# Designing a minibinder against a Janthinobacterium phasin

The target is a phasin family protein from Janthinobacterium, possibly a single domain of it.

Target sequence: MAFNPLTQWLSFGKSSLDVYKQFASAGDASLREAGAHAGPAQMAQLLKATLEMSKEWSEAQSDAYAALFRTQLASFDARLTSDTVLTLMDLHAQLSNDLSAQSNGTIKGFAQRAHACVQDLQAAQTRDDVSMVVAGFLTDVGGVLRTGAEETASLLNAAQAASGILTHKALDDMAQGRQAPAD

Starting binder: SKSLIEIAEEFFDRELRENFGDNIIKRVDKAIDRVDEIIEKYENGEIDDDEIYEELLEVLEDLKK

Co-folded model of the target and the binder:
């Protein structure tokens, strides 16, 4: 039975989102109780936690991609031609590049939102100002992460479908006596 | 000596390391380390409120690139 990396990735992604929501709720409550002078240190801690979550999420993307590749590799039949194997390798290299680009775009999105948050905190004059700025940041980061997870799932689904089509066609061609690898 | 499956596995491990390990994870780790240093300097009184914000903005400018 083939392993389905998208199901496992989605379960891991939901767990990561839950941890983010718990962190965001605790961070918002902590910042609402801090005075204006405590805001800079708490913003730095919030930024660090956001970066740590982003790293864990990038590792989850990497793991999901590795699981997909391992599943496809386990389905490799010794009868597959070198051309088919090389085509599958090219497909997975392109997927790796696309996932990396998506992950970099998500990190850039976090950085852009955090940059705006810091600038708004520099201008904040009241505790209500600080709370509003931080709440907006947590909401924005959540949106960036949701979009990134949706794009990751879409890329993985498309690559799994393409890999399945190539493998199925190659095995059908061999079963019908069409051209097979020499020797 | 090496099978096609072994060649594919080695190629893929290299792609994963280069695209995620070197490009993404190490870059984020460096940013986390810089933020840790900034927090420590602030808690030690080496920088003030305005300076900590400026140093955080520098980390974020580098990540935006």
């Amino acid at each position: 039975m083939a392993f389905n990396p998208l199901t496992q990735w989605l379960s891991f992604g939901k767990s990561s989102l839950d941890v983010y929501k718990q962190f965001a709720s605790a961070g918002d409550a902590s910042l609402r109780e801090a005075g204006a002078h405590a805001g800079p240190a708490q913003m730095a801690q919030l930024l660090k936690a956001t970066l740590e979550m982003s790293k864990e999420w990038s590792e989850a993307q990497s793991d999901a991609y590795a699981a997909l590749f391992r599943t496809q590799l386990a389905s490799f039949d010794a009868r597959l031609t070198s051309d088919t194997v090389l085509t599958l390798m090219d497909l997975h290299a392109q997927l790796s590049n696309d996932l990396s680009a998506q992950s970099n775009g998500t990190i850039k999105g976090f950085a852009q939102r955090a940059h705006a948050c810091v600038q708004d905190l520099q201008a904040a004059q009241t505790r209500d100002d600080v709370s509003m700025v931080v709440a907006g940041f947590l909401t924005d980061v959540g949106g960036v992460l949701r979009t990134g997870a949706e794009e990751t799932a879409s890329l993985l689904n498309a690559a799994q479908a393409a890999s399945g089509i190539l493998t199925h066609k190659a095995l059908d061609d061999m079963a019908q006596g069409r051209q097979a690898p020499a020797d | 000596s090496k099978s096609l499956i072994e060649i594919a596995e080695e190629f893929f491990d290299r792609e994963l390391r280069e695209n995620f390990g070197d490009n993404i994870i190490k870059r984020v780790d460096k940013a986390i380390d810089r933020v840790d240093e900034i927090i420590e300097k602030y808690e030690n009184g080496e920088i003030d409120d305005d300076e900590i914000y400026e140093e955080l903005l520098e980390v974020l400018e580098d990540l935006k690139k």

All structures and effects on binding here are computed, judged from predicted models of the interface rather than measured.

## Step 1: Leu56Tyr

Q: Binder Leu56, in the second helix, rests against target Ala44. What does tyrosine do here?

A: It is predicted to destabilize the complex, so the starting binder remains the working design. Tyr56 reaches target Met43, Ala44 and Leu47 and hydrogen-bonds to the Pro40 backbone, but binder Ile32 and Ile39 each lose some packing. The ring may crowd the helices.

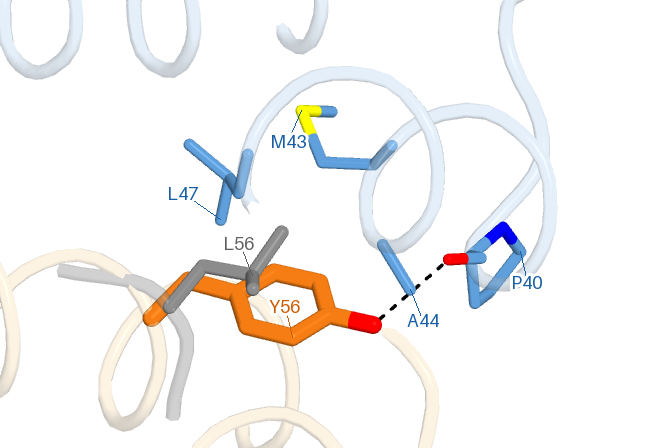
Leu56Tyr beside target Pro40, Met43, Ala44 and Leu47, with the old side chain gray, the new one orange and target residues blue. In every panel, a dashed line is a polar contact in that particular model; only those that persist from model to model count as bonds in the text.

## Step 2: Leu16Val + Leu60Val

Q: Binder Leu16 touches target Ser62 and Tyr65, while Leu60 meets target Leu47, Ala111, Ala114 and His115. What happens when both shrink?

A: The modelled interaction barely changes, and the pair is not kept. The valines let go of target Ser62 and Ala114 but hold the rest, which apparently suffices.

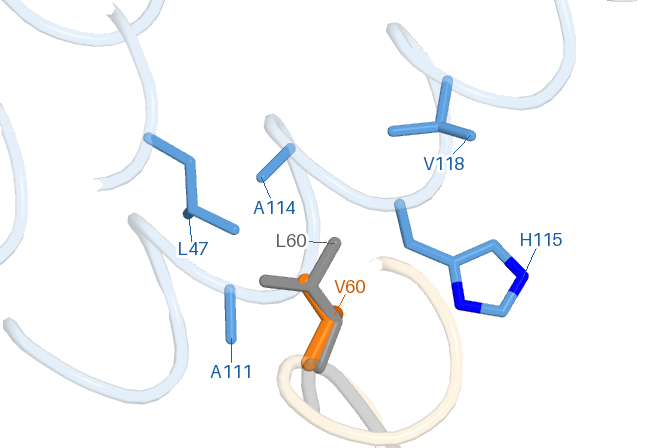
Leu60Val among target Leu47, Ala111, Ala114 and His115.

## Step 3: Glu54Ile + Leu63Ala

Q: Binder Glu54 grazes target Gln122, and Leu63 packs against target Leu51. How do isoleucine and alanine compare?

A: The modelled interaction gets weaker, and both are dropped. Ile54 finds no lasting partner, and Ala63 only brushes target Lys108 and Ala111. Lost hydrophobic packing at 63 is a plausible cause, though the mutations are not separated.

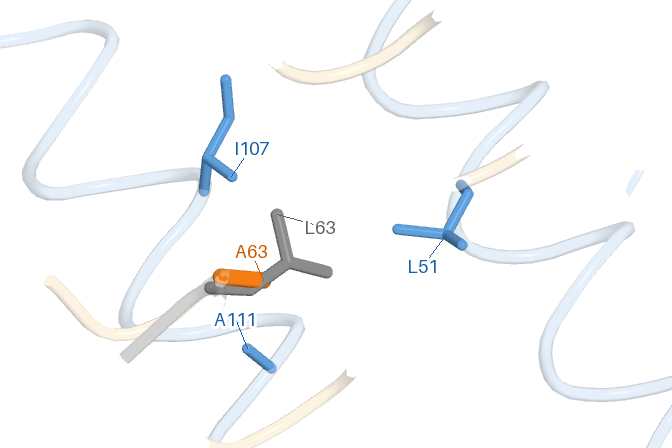
Leu63Ala near target Leu51, Ile107 and Ala111.

## Step 4: Glu9Gln + Asp13Glu

Q: In the binder's first helix, Glu9 and Asp13 both form salt bridges with target Arg70, and Glu9 also touches Leu73. What follows from neutralizing one acid and lengthening the other?

A: Predicted stability holds level, and the working design stays. Both bridges vanish, leaving Gln9 just grazing target Leu73. Water competes for exposed charges, which may explain why these pairs count for little.

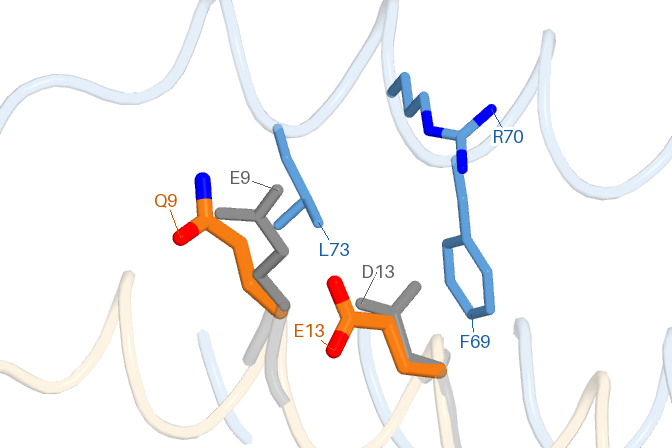
Glu9Gln + Asp13Glu beside target Phe69, Arg70 and Leu73.

## Step 5: Val28Tyr

Q: Binder Val28 lies against target Leu51, Lys55 and Ile107. What does tyrosine do here?

A: This mutation is predicted to stabilize the complex and enters the working design. Tyr28 keeps those partners and adds packing and a hydrogen bond with target Ser54. Binder Ile24, Arg27 and Leu63 also settle against target Ile107. The ring probably fills space that valine leaves empty.

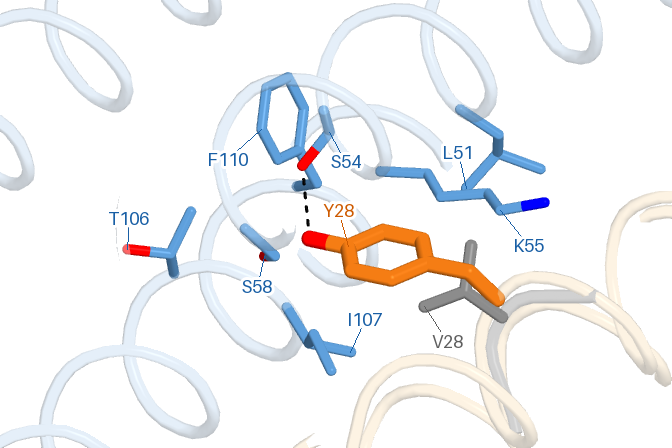
Val28Tyr among target Leu51, Ser54, Lys55 and Ile107.

## Step 6: Ile25Val

Q: Binder Ile25 packs against target Lys55, Ser58 and Glu59. What is the effect of removing a single carbon?

A: The change is predicted to destabilize the complex, so isoleucine stays. Val25 only skims target Lys55 and Glu59. Charged side chains have nonpolar stems, and valine seems too short to lie along them.

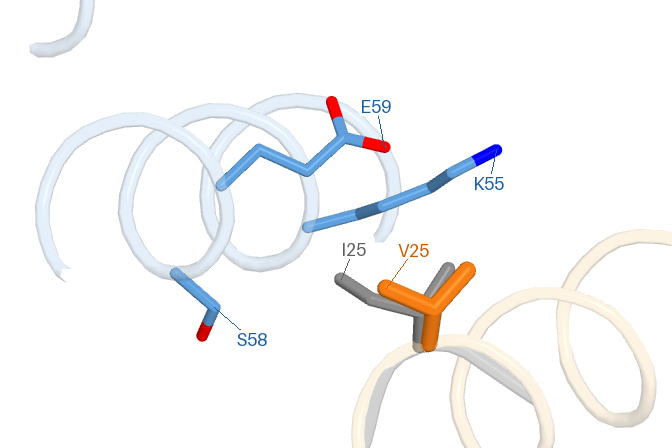
Ile25Val facing target Lys55, Ser58 and Glu59.

## Step 7: Phe20Tyr + Glu54Gln

Q: Binder Phe20 contacts target Ser62, Leu99 and Ser100, and Glu54 now hydrogen-bonds to target Gln122. What comes of adding a hydroxyl and removing a charge?

A: The modelled interaction is about as strong as before, and neither is adopted. Tyr20 gains a hydrogen bond to target Gln61, while Gln54 loses the one to Gln122. The effects may cancel, or both may be small.

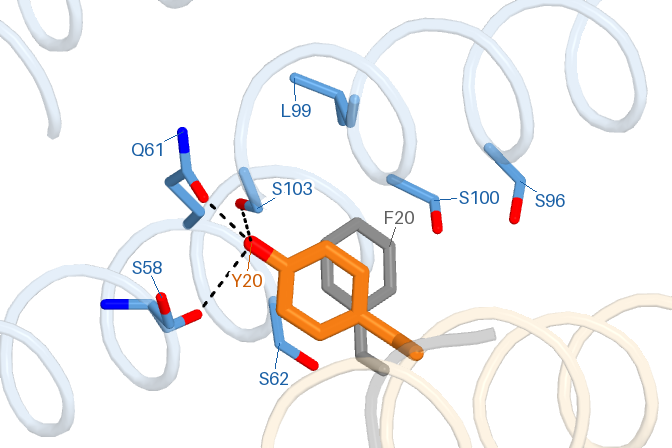
Phe20Tyr near target Gln61, Ser62, Leu99 and Ser100.

## Step 8: Ile7Lys + Phe12Glu

Q: Binder Ile7 has no consistent target contact, whereas Phe12 lies against target Tyr65, Ala66, Phe69 and His92. What happens when both become charged?

A: The modelled interaction gets stronger, and both mutations join the working design. Lys7 grazes target Met89, while Glu12 packs against target Ala66, Phe69 and Arg70, forming a salt bridge with the arginine. Binder Ala8 and Phe11 now reach target Phe69, so removing the ring may let the helix sit closer. Neither mutation can be credited alone.

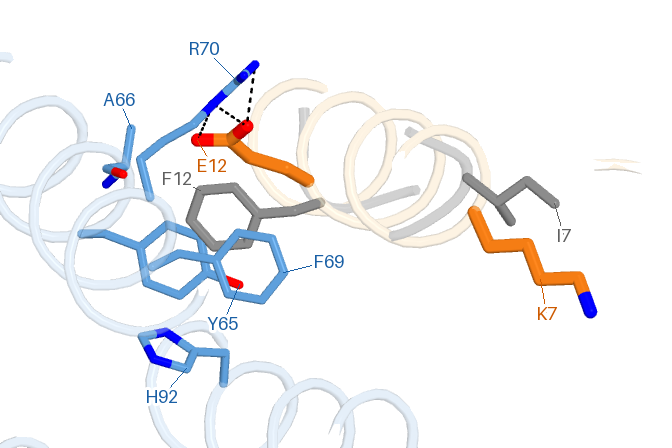
Ile7Lys + Phe12Glu, with target Tyr65, Ala66, Phe69, Arg70 and His92.

## Step 9: Ile52Val

Q: Binder Ile52 touches target Pro40, in a loop leading into a helix. What does the shorter valine do?

A: It leaves predicted stability essentially unchanged and is not retained. Val52 still reaches target Pro40, so the extra carbon appears dispensable.

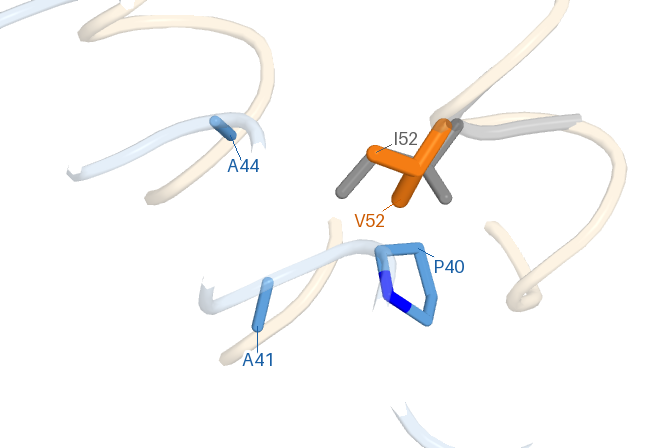
Ile52Val beside target Pro40, Ala41 and Ala44.

## Step 10: Val35Leu

Q: Binder Val35 sits against target Ala44, Leu47 and Lys48. How does leucine compare?

A: The two are modelled as roughly equivalent, and valine stays. Leu35 gives up target Ala44, and binder Leu56 replaces Leu60 against target Leu47. The packing seems to rearrange without net gain.

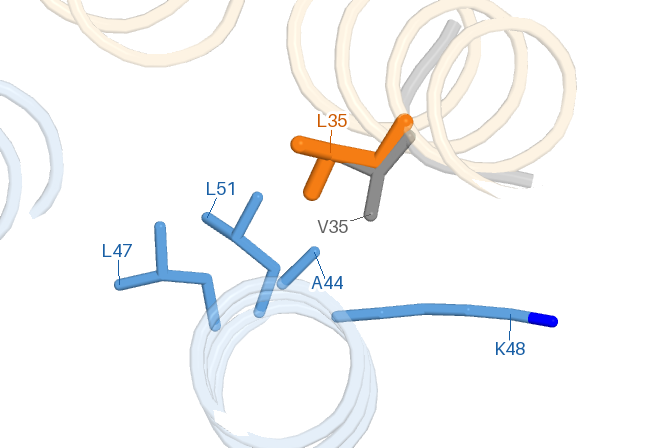
Val35Leu facing target Ala44, Leu47 and Lys48.

## Step 11: Glu12Asn

Q: Binder Glu12 packs against target Ala66, Phe69 and Arg70 and pairs with the arginine's charge. What does a short, neutral amide do?

A: No real shift in stability is predicted, and Glu12 remains. Asn12 touches only target Phe69, which suggests that the salt bridge is not what drives the gain in step 8.

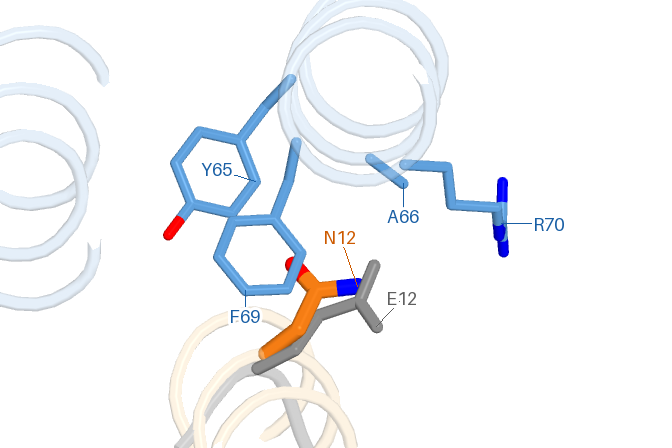
Glu12Asn near target Ala66, Phe69 and Arg70.

## Step 12: Ile52Met

Q: Binder Ile52 still rests on target Pro40. What does the longer, more flexible methionine do?

A: The modelled interaction stays about level, so the working design is unchanged. Met52 adds target Ala41, while binder Val35 and Ile39 shed some packing. This position seems indifferent among the hydrophobic residues tried.

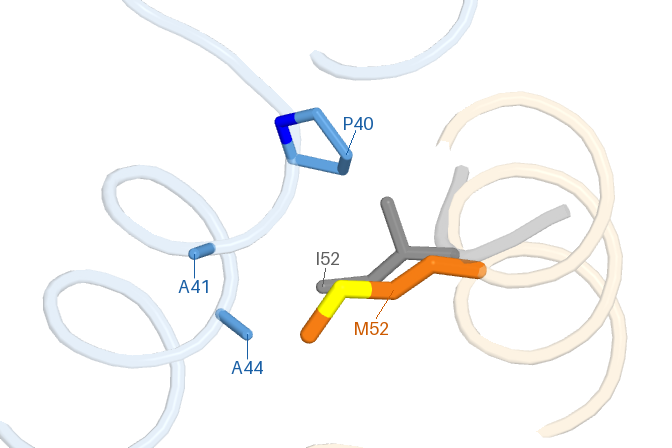
Ile52Met beside target Pro40, Ala41 and Ala44.

## Step 13: Glu12Met

Q: What if binder Glu12, with its packing on target Ala66 and Phe69 and its bridge to Arg70, becomes nonpolar methionine?

A: The effect on predicted stability is negligible, and glutamate is kept. Met12 covers the same residues without a salt bridge. Since acid, amide and thioether all serve, step 8 probably owes more to losing the ring or gaining Lys7.

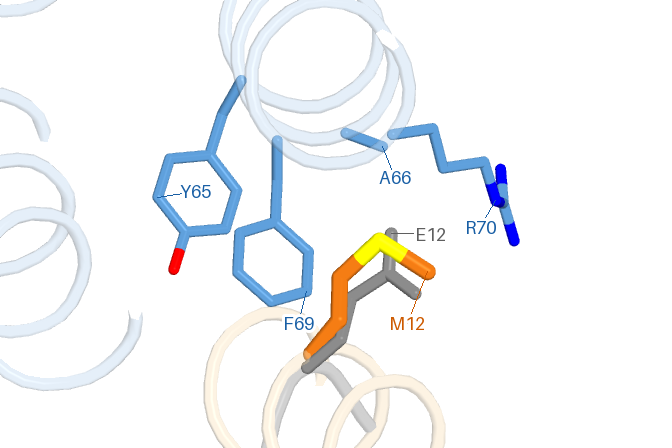
Glu12Met against target Ala66, Phe69 and Arg70.

## Step 14: Asn19Gly

Q: Binder Asn19 hydrogen-bonds to target Ser96 and Asn97, with a backbone hydrogen bond to Ser100. What happens without its side chain?

A: Glycine is predicted to destabilize the complex and is set aside. Gly19 makes no stable target contact. The lost polar network probably matters, and glycine's flexibility may also loosen the helix.

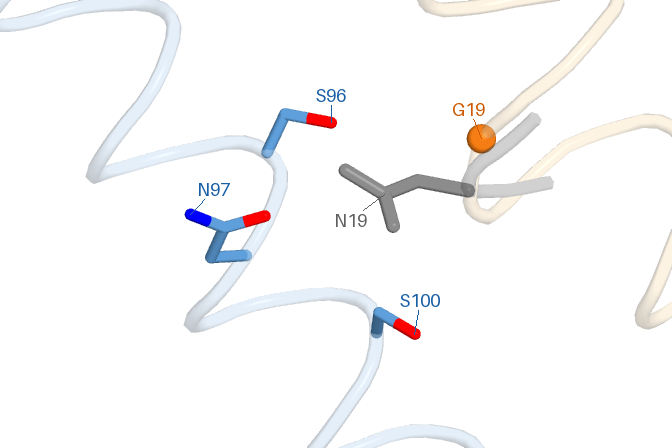
Asn19Gly opposite target Ser96, Asn97 and Ser100.

## Step 15: Glu15His + Asn19Gly

Q: Binder Glu15 touches target Tyr65 and hydrogen-bonds to Ser96, a partner it shares with Asn19. What does histidine do alongside glycine at 19?

A: Again the modelled interaction gets weaker, and the pair is discarded. His15 shifts to target Ala93, and neither position bonds to Ser96. The glycine could explain this alone, so histidine's own effect is unclear.

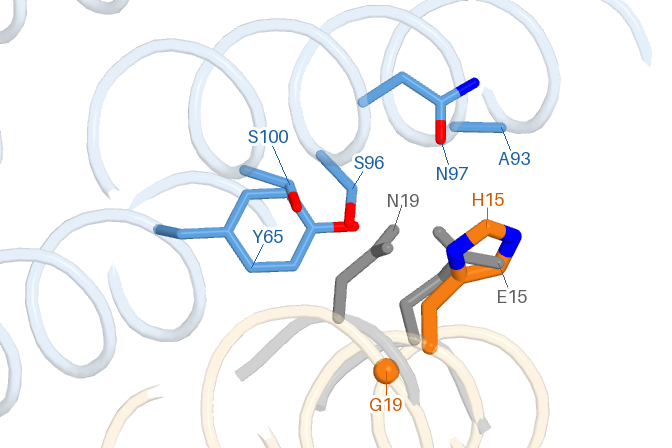
Glu15His + Asn19Gly near target Tyr65, Ala93, Ser96, Asn97 and Ser100.

## Step 16: Leu60Met

Q: Binder Leu60 meets target Leu47, Ala114 and His115. How does an unbranched side chain fare?

A: Predicted stability scarcely moves, and leucine stays. Met60 loses target Leu47 but holds Ala114 and His115. Together with step 2, this suggests that the site accepts varied hydrophobic shapes.

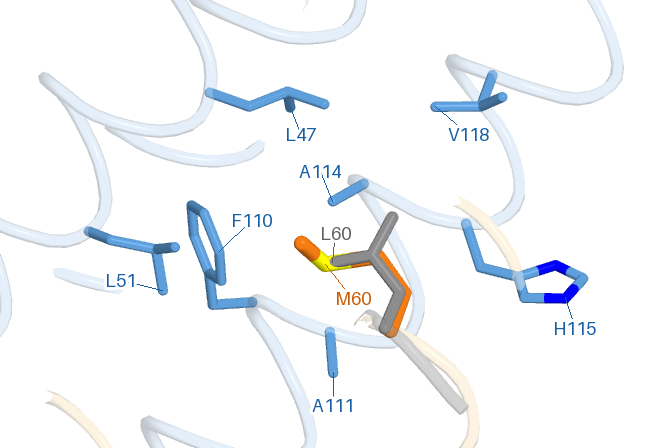
Leu60Met among target Leu47, Ala114 and His115.

## Step 17: Tyr53Arg

Q: Binder Tyr53 packs against target Pro40, Val118, Leu121 and Gln122. What does arginine do here?

A: The modelled interaction gets weaker, so tyrosine is retained. Arg53 touches only target Met43 and Gln122, and binder Glu54 loses its hydrogen bond to Gln122. A charged, flexible chain probably covers this largely nonpolar patch less well than a ring.

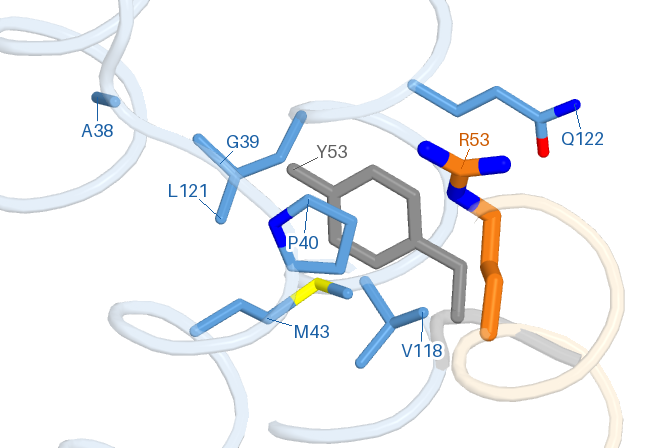
Tyr53Arg near target Pro40, Met43, Val118, Leu121 and Gln122.

## The final design

The best design carries Ile7Lys + Phe12Glu + Val28Tyr. It is predicted to form a far more stable complex than the starting binder, with a confidently modelled interface.

Final binder: SKSLIEKAEEFEDRELRENFGDNIIKRYDKAIDRVDEIIEKYENGEIDDDEIYEELLEVLEDLKK

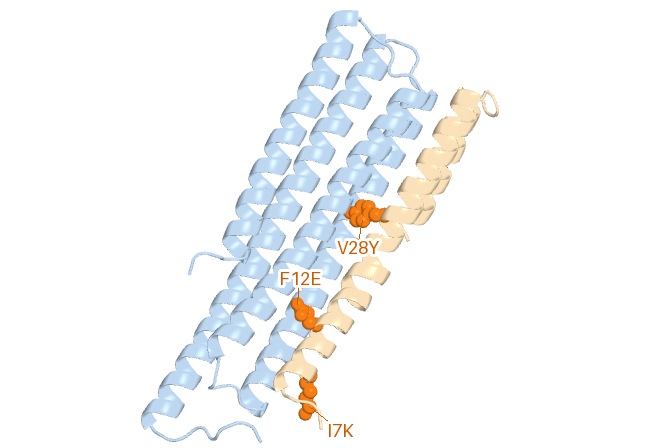
The whole final complex, with the target pale blue, the binder pale orange and side chains that differ from the start as orange spheres.

## What this target wants from a binder

The predictions favor tyrosine at binder position 28, reaching target Leu51, Ser54 and Ile107, and at 53, covering target Pro40, Val118 and Leu121. They also favor asparagine at binder 19 for the polar patch around target Ser96, and isoleucine's reach at binder 25. Lysine at 7 with glutamate, asparagine or methionine at 12 suits the end near target Phe69.

Binder positions 16, 35, 52 and 60 tolerate the similar hydrophobic residues tried, and the salt bridges to target Arg70 appear dispensable in the settings tested. The models argue against tyrosine at binder 56, glycine at 19, valine at 25, arginine at 53, and alanine at 63 combined with isoleucine at 54.